The target is the cadherin domain of human cadherin-related family member 3.

Target sequence: ILLPATGNVAENSPPGTSVHKFSVKLSASLSPVIPGFPQIVNSNPLTEAFRVNWLSGTYFEVVTTGMEQLDFETGPNIFDLQIYVKDEVGVTDLQVLTVQVTDVNEPPQF

Starting nanobody, numbered sequentially: EVQLVESGGRLVRTGGSLRLSCAASGSISSINSMGWFRQAPGKEREVVALINLKNGGTWHADFVKGRFTISRDNAKNTVYLQMNSLKPEDTAVYYCAAFDFSSRPQYWGQGTQVTVSS

In silico complex, binder last:
Amino acid sequence: ILLPATGNVAENSPPGTSVHKFSVKLSASLSPVIPGFPQIVNSNPLTEAFRVNWLSGTYFEVVTTGMEQLDFETGPNIFDLQIYVKDEVGVTDLQVLTVQVTDVNEPPQF
Amino acid sequence: EVQLVESGGRLVRTGGSLRLSCAASGSISSINSMGWFRQAPGKEREVVALINLKNGGTWHADFVKGRFTISRDNAKNTVYLQMNSLKPEDTAVYYCAAFDFSSRPQYWGQGTQVTVSS
Repeated sequence: ILLPATGNVAENSPPGTSVHKFSVKLSASLSPVIPGFPQIVNSNPLTEAFRVNWLSGTYFEVVTTGMEQLDFETGPNIFDLQIYVKDEVGVTDLQVLTVQVTDVNEPPQF
Repeated sequence: EVQLVESGGRLVRTGGSLRLSCAASGSISSINSMGWFRQAPGKEREVVALINLKNGGTWHADFVKGRFTISRDNAKNTVYLQMNSLKPEDTAVYYCAAFDFSSRPQYWGQGTQVTVSS
């Protein structure tokens, strides 16, 4: 498992924007995806802006949900996501991903 | 440094109730979350419930949902696990843990034994 780590996402990103990709380290071999895992079980601040998607095999990514607007100027701009991973043999881990919202600056139009 | 002291584990009958306590002391201002884990003999340690100390949010594993409730004392650095409708499969050592989201390590108590008899 490649957590803890830092992910980045631009403000105003559309739903499904990738924040961070990771793999679940297994005890002996690749295991099938366990329904409901990995999952975000806690965050600071509280948010529904992120979720975990399965990519393939043991690879996953944290993506934006579109359920909350990520606005650099009004914040929050840093989220700690506690992610619970579990493999098919019952080995578990609880890790934190820190996500930073980045500013997208454009000059004003006149 | 953070110290965690669990208490309240004992023998109870199936269907009974029990409340576990975890008192935290030391450098606790950096702790974002606390929770309860359990480990039965020959099994892997598994998370039971978590509480976010900054916003009060809670999470419970599906196998205890509706039966166990994590809570905290607003005035103290103490977290509780109320365990109702206990079953023999709830027999385990229950551990308290504390998490600093910005760093490692994770802090662990010594565990308290819960035994549910039929």

Every structure and outcome here is a computed prediction, and none has been confirmed by experiment.

The first design makes the replacement S33T in the binder's CDR1, where Ser33 hydrogen-bonds to target Asn42. If the binder is given S33T, it will likely bind the target far worse. The variant cannot be placed on the target with confidence. Threonine keeps the hydroxyl but adds a methyl group, which may crowd the site or turn the hydroxyl away from its partner. Ser33 stays.

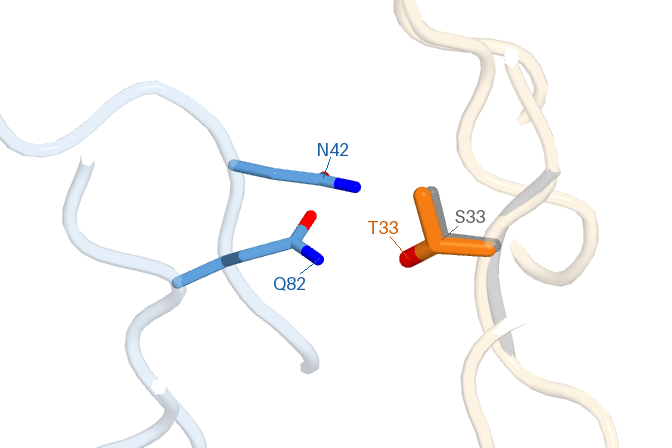
S33T overlaid on the earlier design's pose, with the old side chain in gray, the new one in orange, and target Asn42 and Gln82 in blue. The close-ups each come from a single predicted structure, whose polar contacts are dashed; the discussion ignores those that don't recur across predictions.

Next door, N32H replaces a binder asparagine that only grazes target Asn44. The N32H complex is predicted to hold together far less tightly than the starting one. No reliable binding arrangement emerges. The histidine ring may be too bulky here, although so faint an original contact does little to explain the loss. Asn32 is retained.

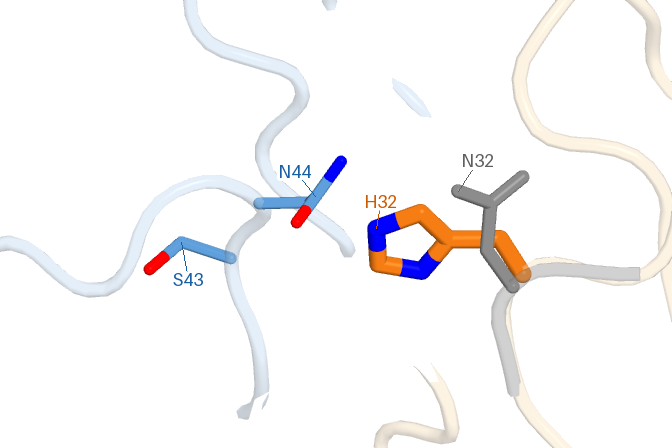
N32H overlaid on the earlier pose, beside target Ser43 and Asn44.

In CDR2, L50Y replaces a leucine that rests against target Val41 and Leu94. The expected consequence of L50Y is greatly weakened binding. The binder's position becomes uncertain. Leucine suits these hydrophobic neighbors, and a longer, rigid ring with a polar tip probably does not fit the same space. The starting sequence remains the best design so far.

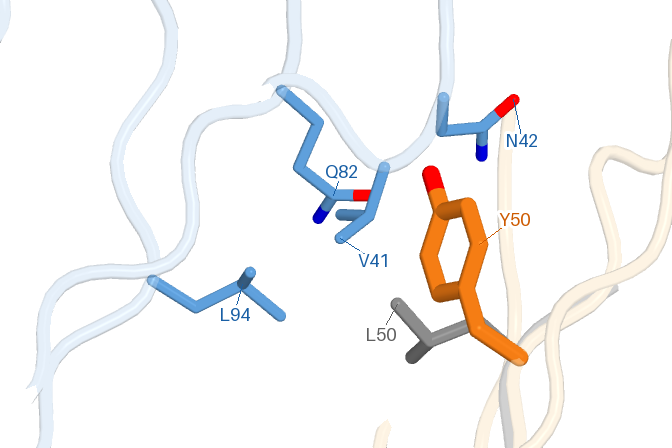
L50Y overlaid on the earlier pose, among target Val41, Asn42, Gln82 and Leu94.

The replacement N55H changes a CDR2 asparagine that lies against target Leu46. Given N55H, the binder will likely bind the target better. His55 keeps that contact and adds a hydrogen bond to the backbone of target Ser43. Its ring offers both a flat packing surface and polar nitrogens, which plausibly lets it serve both partners. His55 is carried forward.

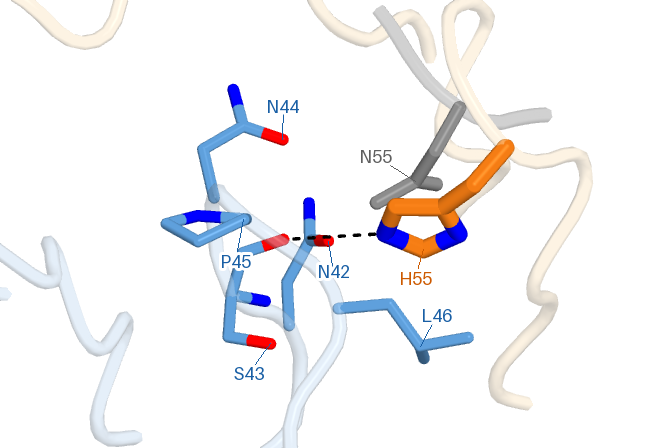
N55H beside the target stretch from Asn42 to Leu46.

In CDR3, F101W enlarges a ring that sits against target Asn44, Asp80 and Gln82. The F101W complex is predicted to be about as tight as that of the best design so far. Trp101 keeps those neighbors and also reaches target Asn42, Ser43 and Val96, while binder Ser33 switches its hydrogen bond from target Asn42 to Gln82. The rearrangement may offset whatever the wider contact offers. Phe101 stays.

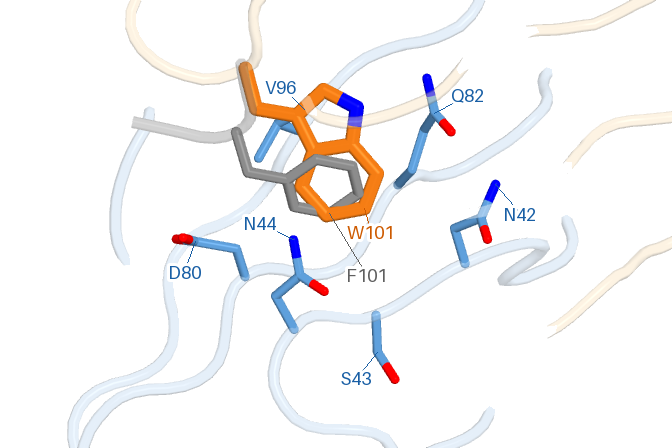
F101W with target Asn42, Ser43, Asn44, Asp80, Gln82 and Val96.

The next design makes L50W at the binder leucine that now leans on target Val41. The modelled consequence is much weaker binding. No dependable pose is found. Tryptophan is largely hydrophobic, so this result, alongside the earlier tyrosine, suggests that size and shape are the problem. Leu50 is kept.

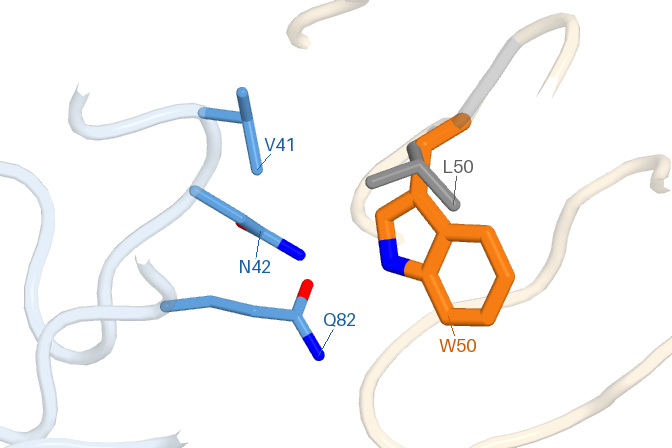
L50W overlaid on the earlier pose, near target Val41, Asn42 and Gln82.

L50Y now appears in the binder carrying His55, again replacing the leucine against target Val41. If this binder is given L50Y, it will likely bind far worse. Once more it has no convincing placement on the target. The histidine elsewhere in CDR2 apparently does not make up for an aromatic ring at position 50, and the replacement is dropped.

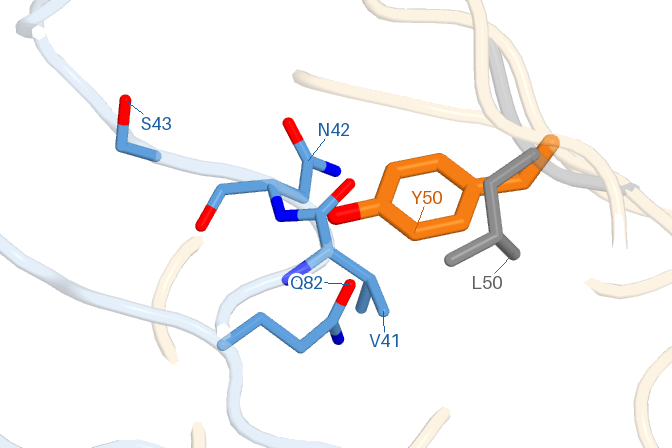
L50Y overlaid on the earlier pose, near target Val41, Asn42, Ser43 and Gln82.

Two CDR3 replacements come together, P105R and Q106Y. Neither Pro105 nor Gln106 touches the target consistently in the best design so far. The double variant is predicted to form a tighter complex than that design. Tyr106 lies against target Leu94 and hydrogen-bonds to its backbone, while Arg105 finds no lasting partner. The tyrosine contacts could help, but so could freeing the loop from proline's constraint, and this design cannot separate the two. Both replacements are carried forward.

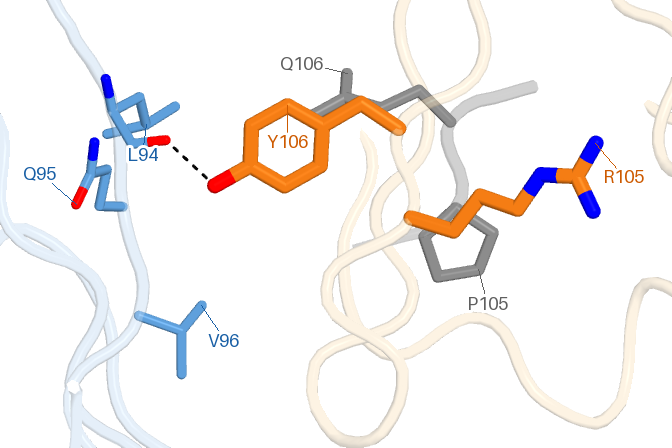
P105R and Q106Y with target Leu94, Gln95 and Val96.

Back in CDR2, K54R is paired with H55N. Binder Lys54 rests on target Asn44, and His55 engages target Leu46 and the Ser43 backbone. The predicted consequence of the pair is weakened binding. Arg54 and Asn55 only brush those partners. Binder Asn52 also loses its hydrogen bond to target Asn44, and framework Phe37 loses contact with target Leu94. The loop seems to sit less snugly, though either replacement could be responsible. Neither is kept.

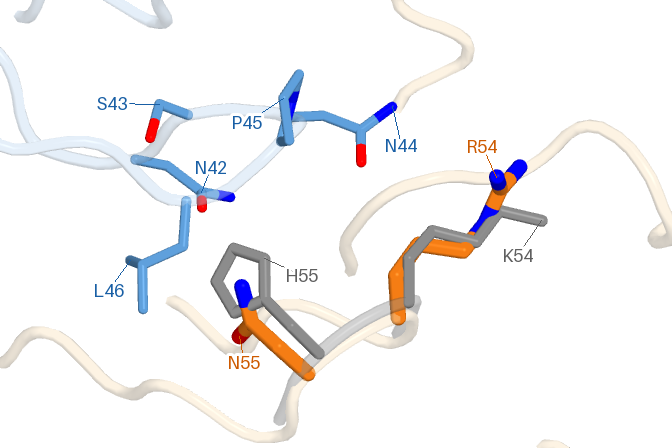
K54R and H55N along target residues Asn42 to Leu46.

Another design combines N52P in CDR2 with F99G in CDR3. Binder Asn52 hydrogen-bonds to target Asn42, Asn44 and the Ser43 backbone, while Phe99 contacts target Leu94. With both replacements, the binder will likely bind far worse. The complex has no trustworthy geometry. Proline cannot reproduce the asparagine's hydrogen bonds, and glycine may make CDR3 too flexible, but the cost of each is unknown. The pair is set aside.

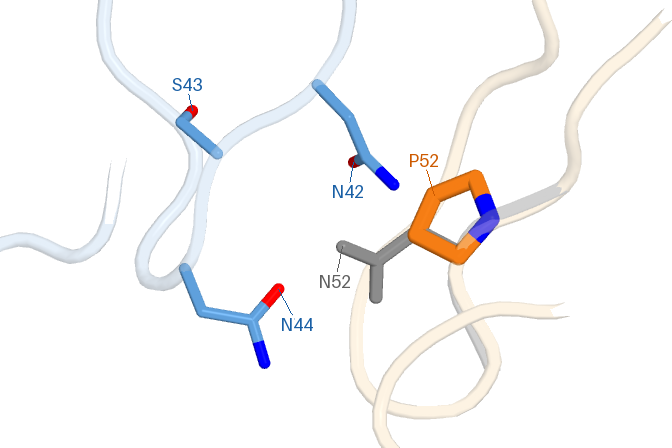
N52P overlaid on the earlier pose, facing target Asn42, Ser43 and Asn44.

G57M adds a side chain at a CDR2 glycine that has no regular contact with the target. The G57M complex is computed to be about as tight as that of the best design so far. Met57 reaches target Leu46, while binder Phe37 comes away from target Leu94. One hydrophobic contact may simply be traded for another. Gly57 stays.

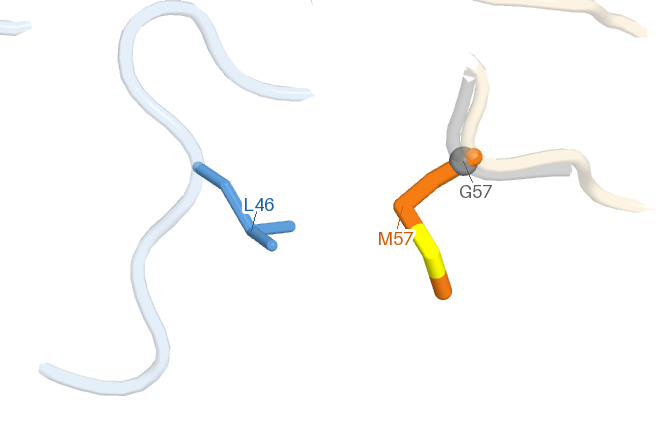
G57M next to target Leu46.

F99D puts aspartate in place of the CDR3 phenylalanine that touches target Leu94. The expected consequence is severely weakened binding. The variant settles into no clear pose. A carboxylate is costly to remove from water, so placing one beside a hydrophobic target residue is a plausible cause. The replacement is not kept.

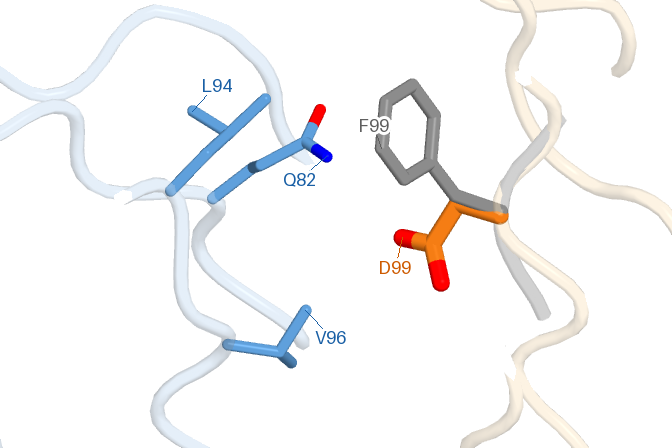
F99D overlaid on the earlier pose, near target Gln82, Leu94 and Val96.

N52H and F101R are then made together. Binder Asn52 bonds to the target stretch from Asn42 to Asn44, and Phe101 lies across target Asn44, Asp80, Gln82 and Val96. If the binder receives this pair, it will likely bind much worse. No new contacts can be assigned reliably. Histidine may upset the hydrogen-bond geometry, and arginine may be a poor substitute for a phenyl ring despite the acidic target Asp80 nearby. Their effects cannot be separated, and both are discarded.

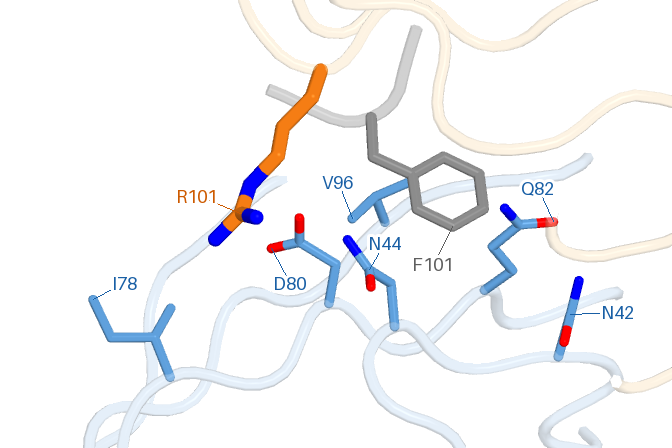
F101R with target Asn42, Asn44, Ile78, Asp80, Gln82 and Val96.

H55N is now made alone, removing the binder histidine that meets target Leu46 and the Ser43 backbone. The resulting complex is predicted to be less tight than that of the best design so far. Asn55 makes both of those contacts, but binder Asn52 loses its hydrogen bond to target Asn44, as it does when K54R is also present. Histidine may therefore help partly by positioning the rest of CDR2. His55 stays.

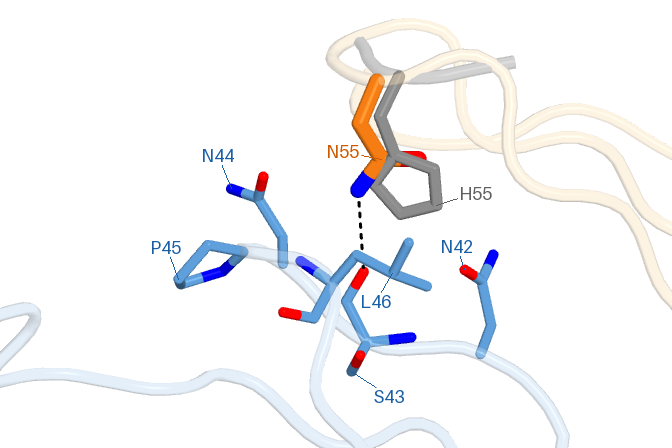
H55N with target Asn42, Ser43, Asn44, Pro45 and Leu46.

Y106P replaces the CDR3 tyrosine that rests on target Leu94 and bonds to its backbone. The computed consequence is essentially preserved binding. Pro106 makes no persistent contact with the target, so the tyrosine's interactions appear dispensable here. This hints that P105R contributes to the earlier gain, although it is never tested alone. With no advantage to switching, Tyr106 remains.

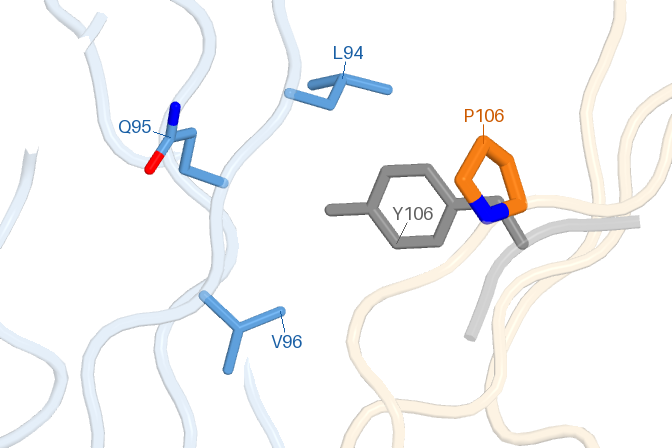
Y106P beside target Leu94, Gln95 and Val96.

Also in CDR3, F101Y is combined with R104H. Binder Phe101 covers target Asn44, Asp80, Gln82 and Val96, while Arg104 hydrogen-bonds to target Thr98 and the backbones of Ala5 and Val96. Given these replacements, the binder will likely bind far worse. Its orientation on the target is unresolved. Histidine lacks arginine's reach, and the added tyrosine hydroxyl may have no room, so either or both could account for the loss. Phe101 and Arg104 are retained.

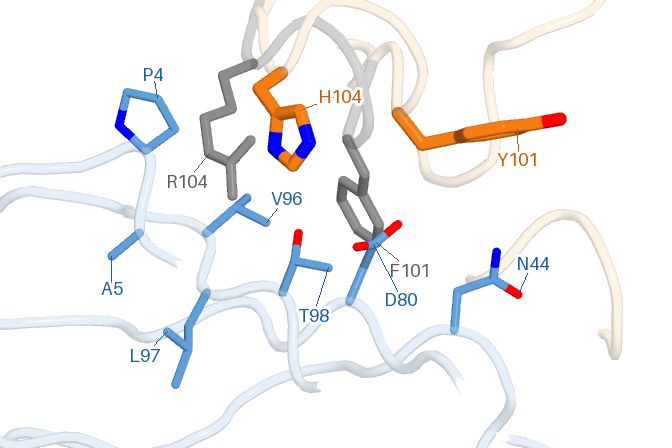
F101Y and R104H with target residues including Ala5, Asn44, Asp80, Val96 and Thr98.

F99S puts serine in place of the binder phenylalanine beside target Leu94. The F99S complex is predicted to be tighter than that of the best design so far. Ser99 itself only skims target Gln82, but binder Phe101 gains contact with target Asn42, and Tyr106 gains a hydrogen bond to target Gln82. A small, neutral residue may let its CDR3 neighbors settle closer without the charge that aspartate brings. Ser99 is carried forward.

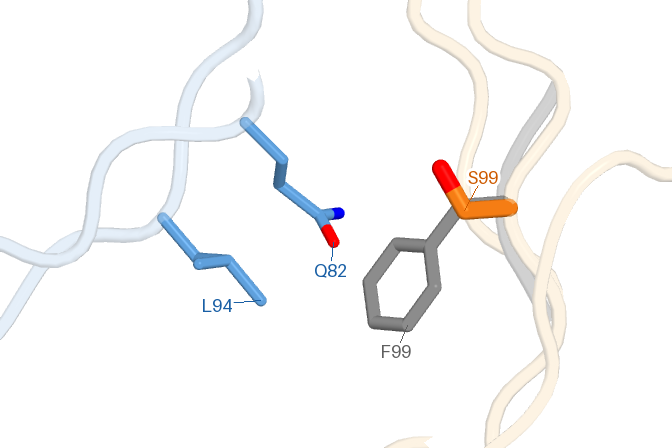
F99S near target Gln82 and Leu94.

The best design overall carries N55H, F99S, P105R and Q106Y. It is predicted to bind far better than the starting nanobody, with moderate confidence in the modelled interface.

Final sequence: EVQLVESGGRLVRTGGSLRLSCAASGSISSINSMGWFRQAPGKEREVVALINLKHGGTWHADFVKGRFTISRDNAKNTVYLQMNSLKPEDTAVYYCAASDFSSRRYYWGQGTQVTVSS

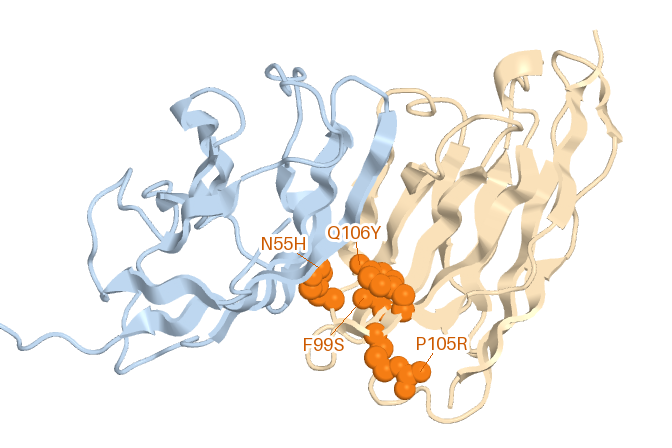
The whole final complex, with the target in pale blue, the binder in pale orange and the side chains that differ from the start as orange spheres.

The predictions favor a binder that meets target Asn42, Ser43 and Asn44 with compact hydrogen-bonding side chains. Binder Ser33 and Asn52 fill this role, with Asn32 and Lys54 alongside. At position 55, histidine is preferred to asparagine for spanning the target's Ser43 backbone and Leu46. Against target Val41, position 50 favors leucine over large aromatic rings. Binder Phe37, Glu44, Arg45, Val47 and Trp59 add contacts along the target's strands, but their preferences are untested.

In CDR3, the predictions favor small, neutral serine at position 99 and an aromatic ring at 101, where phenylalanine and tryptophan do about equally well. Arg104 supplies a long hydrogen-bond donor to target Ala5, Val96 and Thr98. Arg105 and Tyr106 are favored as a pair, though proline does about as well at 106 in the design that still has Phe99.

The replacements to avoid are threonine at 33, histidine at 32, tyrosine or tryptophan at 50, and aspartate at 99. Designs that alter Asn52 or Arg104 also fare very poorly, although each includes a second replacement. Extra contact alone, as with Trp101 or Met57, brings no predicted gain, so each side chain is best judged together with its effect on its neighbors.